# Substitutions in a nanobody designed against a DUF2846 domain-containing protein

The target was a DUF2846 domain-containing protein from an unclassified Flagellimonas.

Target sequence: MKTTLITFCITLSLLGNTHLSANNGGIDPIQNARVYVYRPANLVGFAWVFNLKLNGEKYAKIRNGKYFVLSLKPGKTTFGIKKKEVTIDLEAGKTYYLRSFIQQGFYIGKLDLVEVTAPFAEQEFARKPMKLVAKE

Starting nanobody, numbered sequentially along the chain: EVQLVESGGGLVQAGGSLRLSCAASGSTSSIEIQRWYRQAPGKQRELVASIARSGFIFYVDSVKGRFTISRDNAENTLYLQMNSLKPEDTAVYYCWDLDVGVVAKEYWGQGTQVTVSS

Predicted starting complex, target first:
């Protein structure tokens, strides 16, 4: 069995504020949100590498048939690929799924990025295996 | 680190039932998703069922209604109840965990053989 290691990077430039929570029995660290970023395998544009931006800053590369998991501080976060943006108000301890793909257009394909539900994402994983990789 | 050990496989006649277990040991507090996969001879490994930390459950169509995934968090054990077994369910079944701590990492069990005879 192969074990794939993914390094989570949280940069201060991605979040304007550090969010701290306290409870009655002590101070717990703020639990991060988890964001799956995936790209279903497709023969259309398979060699293209998508550049994911996080709050306007280049952050990761998304390759055909791959996925990775981001650990991000809670708060409003904007994910972008070229001209497409998705803004999510990330909640502590919650999990989100971002689907990246090429949407077929009339003349050329357009890059797209959308938030999807866990059932939708898991069904795609069942139909086409996606490989867990480290964030590039 | 997480270690996964499957058990409960075996030989069963079509229409029968088996319950697979996957015991997890080590540092299990950051496991986010748990899954069962299977691999039949000559075929690619395929997803069977998933359960998320939130309790969300997913099944592939070929097992929906016959298989039930569940877990016991106190025992750190994942289960797959397999009813109405068919010869096409014959495969090595693997449990799989995604740990999303500091570094996200997949963990795989060694597999347990399920053989369904006609």
């Amino acid at each position: 069995m192969k074990t794939t290691l993914i390094t989570f990077c949280i940069t201060l430039s991605l979040l304007g504020n550090t969010h701290l929570s306290a409870n009655n029995g002590g101070i717990d660290p703020i639990q991060n949100a988890r964001v799956y970023v995936y790209r279903p395998a497709n023969l259309v544009g398979f060699a293209w590498v998508f550049n994911l931006k996080l709050n306007g800053e280049k952050y990761a590369k998304i390759r055909n048939g791959k996925y990775f998991v981001l650990s991000l501080k809670p708060g409003k976060t904007t994910f972008g690929i070229k001209k497409k943006e998705v803004t999510i108000d990330l909640e502590a301890g919650k999990t989100y799924y971002l689907r990246s793909f090429i949407q077929q257009g009339f003349y050329i394909g357009k890059l797209d990025l959308v938030e999807v539900t866990a059932p939708f994402a898991e069904q795609e994983f069942a139909r086409k295996p996606m490989k867990l990789v480290a964030k590039e | 680190e997480v270690q996964l050990v499957e058990s409960g496989g075996g030989l069963v006649q079509a229409g029968g039932s088996l319950r697979l277990s996957c015991a997890a040991s080590g540092s299990t507090s950051s496991i986010e998703i748990q899954r069962w996969y299977r691999q039949a001879p000559g075929k690619q490994r395929e997803l069977v069922a998933s359960i998320a930390r939130s309790g969300f459950i997913f099944y592939v169509d070929s097992v929906k209604g016959r298989f039930t995934i569940s877990r016991d968090n106190a025992e750190n054990t994942l289960y797959l109840q397999m009813n109405s077994l068919k010869p096409e369910d014959t495969a090595v079944y693997y449990c799989w965990d995604l740990d999303v701590g500091v570094v996200a990492k997949e963990y795989w069990g060694q597999g347990t053989q399920v053989t369904v005879s006609s």

All structures and binding outcomes described here were computational predictions, not measurements.

## Mutant 1

The starting nanobody received lysine in place of Val103 and methionine in place of Ala104, both in CDR3. Val103 had no consistent partner, while Ala104 rested on target Val69. The mutant was a poorer predicted binder and was discarded. It could not be placed reliably on the target, leaving the cause unclear.

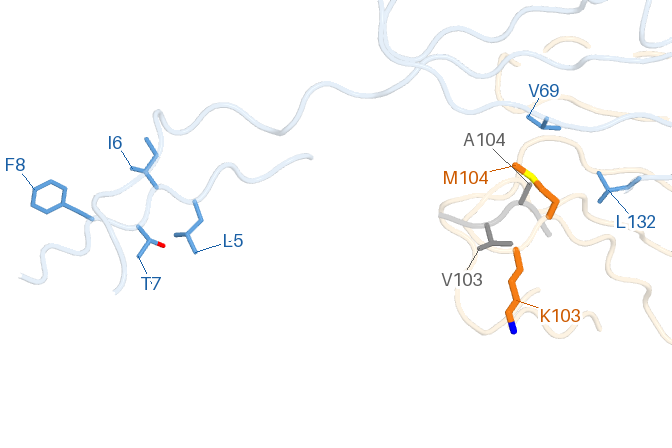
Lysine in place of Val103 and methionine in place of Ala104, with old side chains gray, new ones orange and target residues, including Val69 and Leu132, blue. The close-ups each come from a single predicted structure, whose polar contacts are dashed; the text follows the consensus of the predictions, so the two can differ.

## Mutant 2

Glutamine was introduced in place of Glu106, a CDR3 residue that hydrogen-bonded to target Tyr67 and lay against target Leu132. This was predicted to impair binding relative to the starting design. No dependable complex emerged, but because glutamine is similar in size and uncharged, the carboxylate may have mattered as a stronger acceptor for the tyrosine hydroxyl.

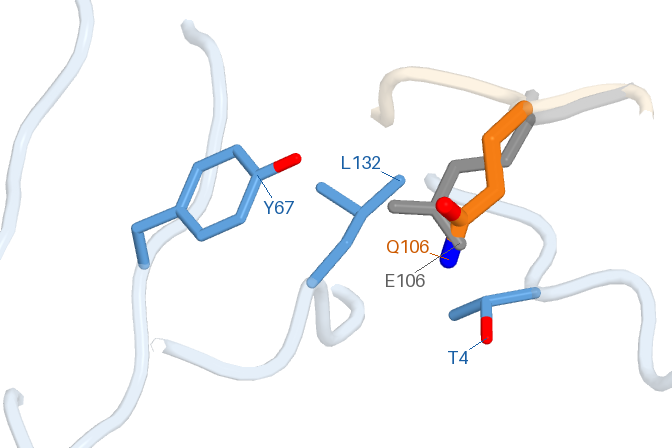
Glutamine in place of Glu106, overlaid on the earlier pose with target Thr4, Tyr67 and Leu132.

## Mutant 3

This mutant carried lysine in place of Ile33, which touched target Tyr36 from CDR1. It was a far better predicted binder than the starting design and became the current lead. Lys33 formed a hydrogen bond with target Tyr97 and a salt bridge with target Glu122. The longer side chain probably helped by reaching both a strand and a helix of the target.

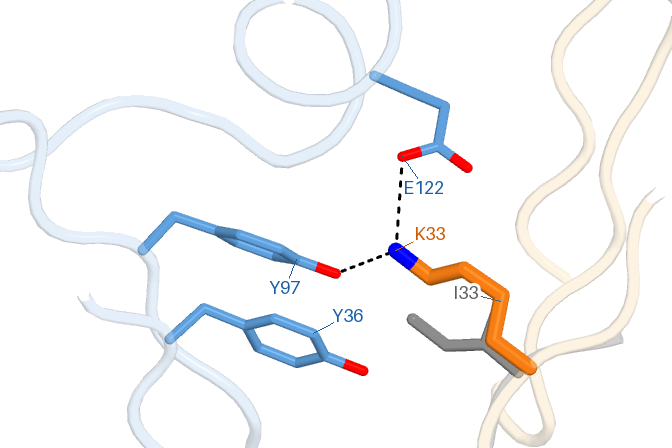
Lysine in place of Ile33, with target Tyr36, Tyr97 and Glu122.

## Mutant 4

Phenylalanine in place of Lys33 was combined with proline in place of Phe58. Lys33 bonded to target Tyr97 and Glu122, and Phe58, in CDR2, covered target helix residues Glu122, Gln123 and Ala126. By the model, the mutant was much less likely to bind than the current lead. Its placement was uncertain. Phenylalanine cannot make lysine's polar bonds, and proline may have distorted CDR2, so either could have been responsible.

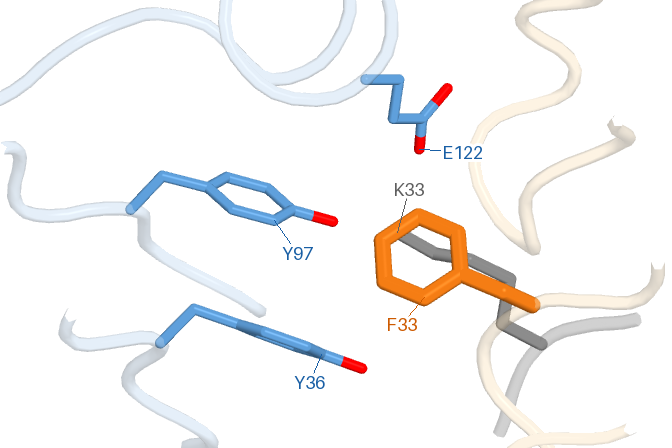
Phenylalanine in place of Lys33, with target Tyr36, Tyr97 and Glu122.

## Mutant 5

The substitutions were threonine in place of Arg35 and tyrosine in place of Phe58. Arg35, in CDR1, formed a salt bridge with target Glu122 and touched target Phe125, on the helix that Phe58 covered. The pair was predicted to impair binding severely.

Tyr58 kept the phenylalanine's contacts, but Thr35 found no lasting partner and the nanobody shifted. Its Phe56 came against target Glu122, while its Lys33, Ser50 and Glu106 lost their hydrogen bonds to target Tyr97, Glu122 and Tyr67, respectively. This suggested that Arg35 anchored the pose, although an effect of tyrosine could not be excluded.

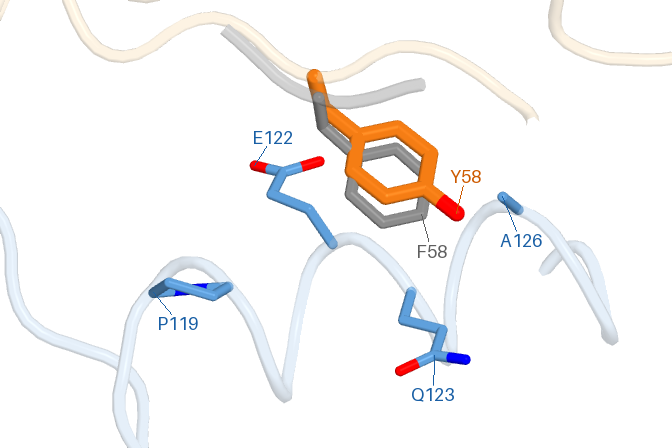
Tyrosine in place of Phe58, with target Pro119, Glu122, Gln123 and Ala126.

## Mutant 6

The current lead received alanine in place of Phe58, which lay along the target helix, and threonine in place of Lys105, a CDR3 residue that grazed target Leu132. A much poorer predicted binder resulted, with no well-defined orientation. Loss of the broad aromatic surface was a plausible cause, but was not tested alone.

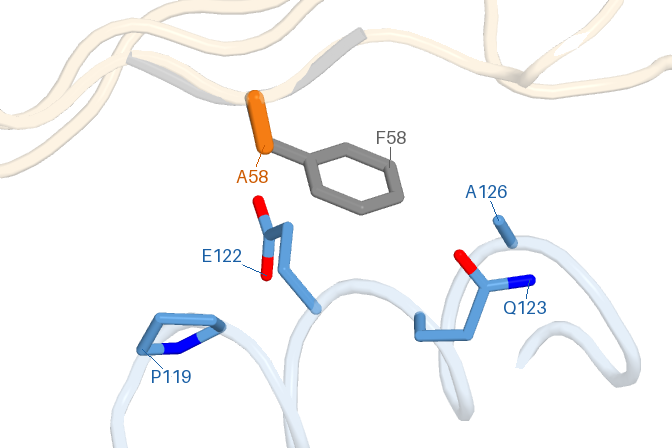
Alanine in place of Phe58, overlaid on the earlier pose with target Glu122, Gln123 and Ala126.

## Mutant 7

Threonine was introduced in place of both Lys33, the partner of target Tyr97 and Glu122, and Lys105, at the edge of target Leu132. The model rated this mutant far less likely to bind. Thr33 hydrogen-bonded to target Tyr36 instead, while Thr105 remained in marginal contact with target Leu132. Threonine was probably too short to reach Lys33's partners, though the substitution at 105 may also have contributed.

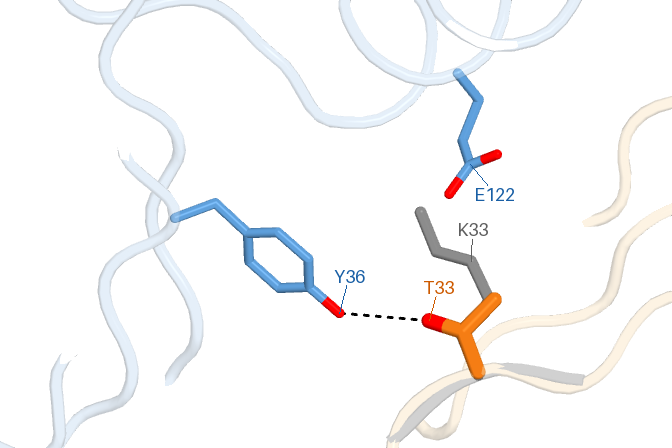
Threonine in place of Lys33, with the earlier binder overlaid on the new pose beside target Tyr36 and Glu122.

## Mutant 8

CDR3 received phenylalanine in place of Ala104 and methionine in place of Glu106. In the current lead, both original residues touched target Leu132, and Glu106 hydrogen-bonded to target Tyr67. These substitutions were predicted to impair binding greatly, and no reliable complex was obtained. The ring may have crowded the interface, and methionine was a poor replacement for a hydrogen-bond acceptor.

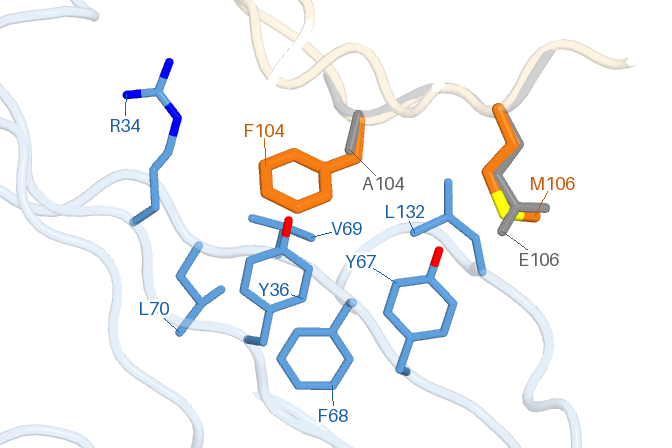
Phenylalanine in place of Ala104 and methionine in place of Glu106, overlaid on the earlier pose with target residues including Tyr67, Val69 and Leu132.

## Mutant 9

Aspartate in place of Glu32 was paired with methionine in place of Phe56. Glu32, in CDR1, hydrogen-bonded to target Thr95, and Phe56, in CDR2, rested on target Ala118 and Pro119. The mutant was a better predicted binder and became the current lead, with Lys33 retained.

Asp32 lay against target Tyr36 and hydrogen-bonded to it, while Met56 preserved the contacts of the ring it replaced. The shorter acid may have fitted the target strands better, or flexible methionine may have suited the helix. Their effects were not separated.

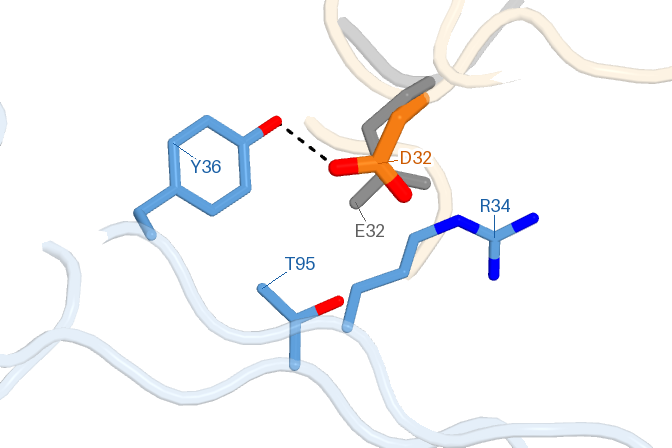
Aspartate in place of Glu32, with target Arg34, Tyr36 and Thr95.

## Mutant 10

This mutant had leucine in place of Lys33 and alanine in place of Val100. Lys33 touched target Tyr36 besides bonding to target Tyr97 and Glu122, and Val100, in CDR3, contacted target Arg34 and Val69. The combination was predicted to improve binding, and both substitutions passed into the current lead.

Leu33 rested against target Glu122, and Ala100 kept only the contact with target Arg34. Elsewhere, binder Asp32 gained a hydrogen bond to target Thr95, and binder Leu98 reached target Tyr67. A charge at 33 was therefore dispensable in this background, perhaps because the smaller side chains let their neighbours settle closer.

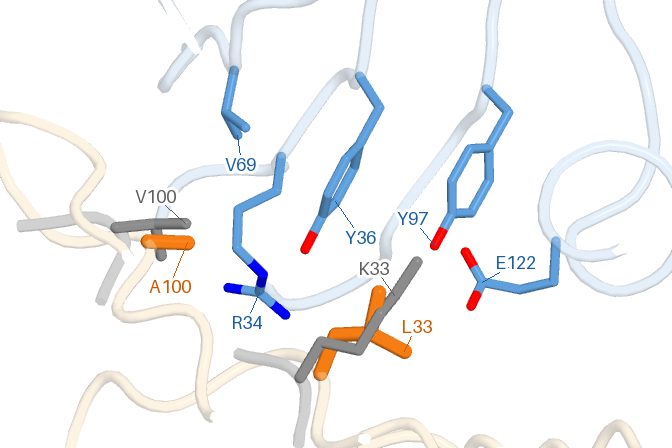
Leucine in place of Lys33 and alanine in place of Val100, with target Arg34, Tyr36, Val69, Tyr97 and Glu122.

## Mutant 11

Isoleucine was introduced in place of Arg35, which engaged target Glu122 and Phe125, and proline in place of Glu106, which engaged target Tyr67 and Leu132. The result was far less likely to bind, by the model, and had no dependable placement. Neither new side chain could reproduce its predecessor's polar bond, which probably contributed.

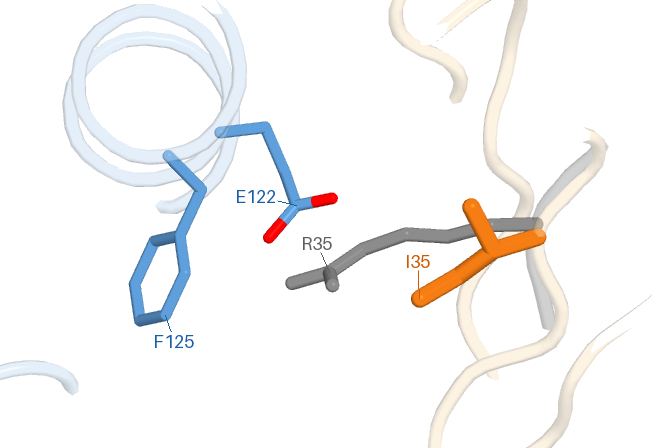
Isoleucine in place of Arg35, overlaid on the earlier pose with target Glu122 and Phe125.

## Mutant 12

The substitutions were glutamate in place of Asp32 and alanine in place of Ile57. Asp32 now formed a salt bridge with target Arg34 and hydrogen bonds with target Tyr36 and Thr95, whereas Ile57, in CDR2, made no persistent target contact. This was a much poorer predicted binder than the current lead. The complex was too uncertain for contacts to explain the loss, though Ile57 may have supported the shape of CDR2.

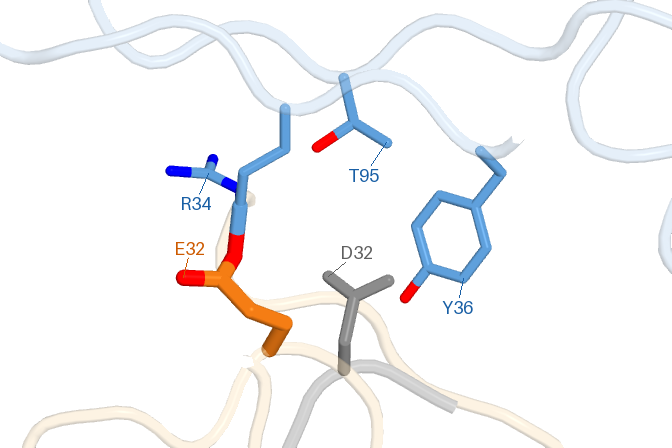
Glutamate in place of Asp32, with target Arg34, Tyr36 and Thr95.

## Mutant 13

Glutamate in place of Asp32, the partner of target Arg34, Tyr36 and Thr95, was combined with methionine in place of Leu33, which touched target Glu122. Together they were predicted to impair binding.

Met33 kept leucine's contact. Glu32 retained the bonds to target Arg34 and Thr95 but no longer hydrogen-bonded to target Tyr36. Binder Leu98 and Ala100 also parted from target Tyr67 and Arg34, respectively, suggesting that the longer CDR1 side chains held CDR3 away.

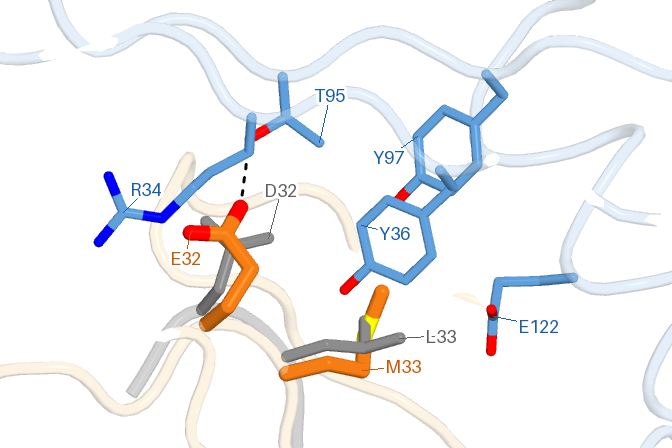
Glutamate in place of Asp32 and methionine in place of Leu33, with target Arg34, Tyr36, Thr95, Tyr97 and Glu122.

## Mutant 14

The current lead received leucine in place of Arg35, the partner of target Glu122 and Phe125, and glycine in place of Ala100, which touched target Arg34. By the model, binding became much less likely. No orientation was well supported, but the missing salt bridge and a more flexible CDR3 were both possible causes.

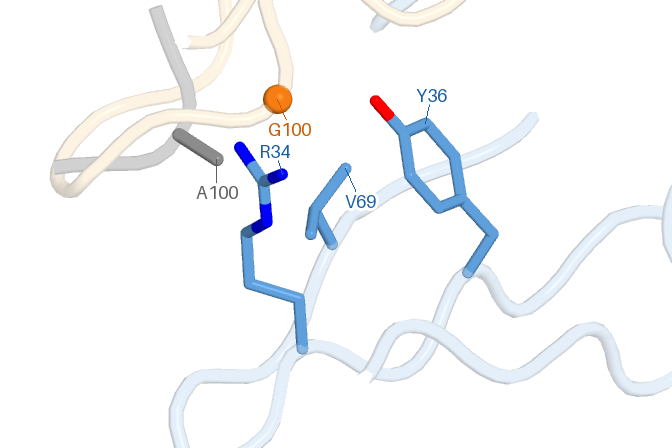
Glycine in place of Ala100, with target Arg34, Tyr36 and Val69.

## Mutant 15

Alanine in place of Arg35 accompanied methionine in place of Phe58. Between them, the original residues contacted target Glu122, Gln123, Phe125 and Ala126. The mutant was a far poorer predicted binder and could not be positioned with confidence. Removing the charge and the ring together probably left too little to hold the target helix.

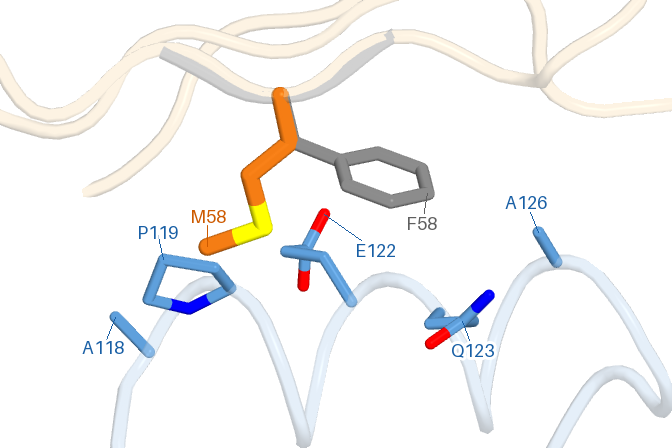
Methionine in place of Phe58, overlaid on the earlier pose with target residues including Glu122, Gln123 and Ala126.

## Mutant 16

This mutant carried serine in place of Asp32, which bonded to target Arg34, Tyr36 and Thr95, and alanine in place of Phe58, which covered the target helix. The pair was predicted to impair binding sharply. Although the geometry was uncertain, the smaller side chains presumably gave up contacts with the strands and the helix at once.

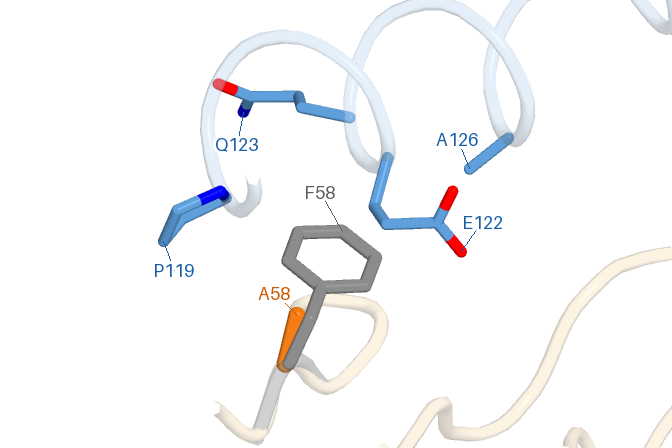
Alanine in place of Phe58, overlaid on the earlier pose with target Pro119, Glu122, Gln123 and Ala126.

## Mutant 17

Isoleucine in place of Asp32 was paired with phenylalanine in place of Lys105. Asp32 engaged target Arg34, Tyr36 and Thr95, while Lys105 only brushed target Leu132. The model found this mutant far less likely to bind and gave no trustworthy arrangement. Nonpolar isoleucine was probably ill suited to aspartate's polar partners, although the added ring could also have interfered.

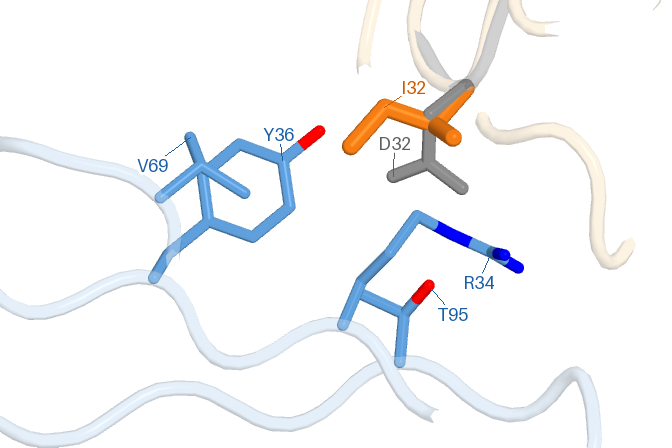
Isoleucine in place of Asp32, overlaid on the earlier pose with target Arg34, Tyr36, Val69 and Thr95.

## Final design and target preferences

Mutant 10 was the best design overall and a far better predicted binder than the starting nanobody. It carried aspartate in place of Glu32, leucine in place of Ile33, methionine in place of Phe56 and alanine in place of Val100.

Final sequence: EVQLVESGGGLVQAGGSLRLSCAASGSTSSIDLQRWYRQAPGKQRELVASIARSGMIFYVDSVKGRFTISRDNAENTLYLQMNSLKPEDTAVYYCWDLDAGVVAKEYWGQGTQVTVSS

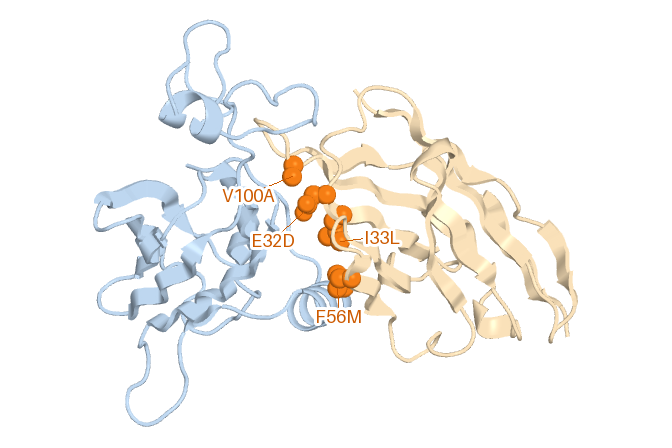
The final complex, with the target pale blue, the binder pale orange and side chains that differ from the start as orange spheres.

The predictions favored a binder that held both the target's helix and its strands. On the helix, target Glu122 was central: binder Arg35 supplied a salt bridge, Ser50 a hydrogen bond and Phe58 a broad aromatic surface. Binder position 33 did best with a side chain that reached this glutamate, either lysine or, alongside Asp32 and Ala100, leucine. Methionine or phenylalanine at binder position 56 covered target Ala118 and Pro119.

On the strands, the predictions favored a short acid at binder position 32, facing target Arg34, Tyr36 and Thr95, and glutamate at binder position 106, facing target Tyr67. The binder's Leu98 and small Ala100 and Ala104 provided the surrounding nonpolar contacts.

The predictions argued against neutralizing binder Glu106, even with glutamine. Every mutant that replaced binder Arg35, Phe58 or Asp32, enlarged Ala104 or altered Lys105 was also a poorer predicted binder, although each carried a second substitution that may have shared responsibility.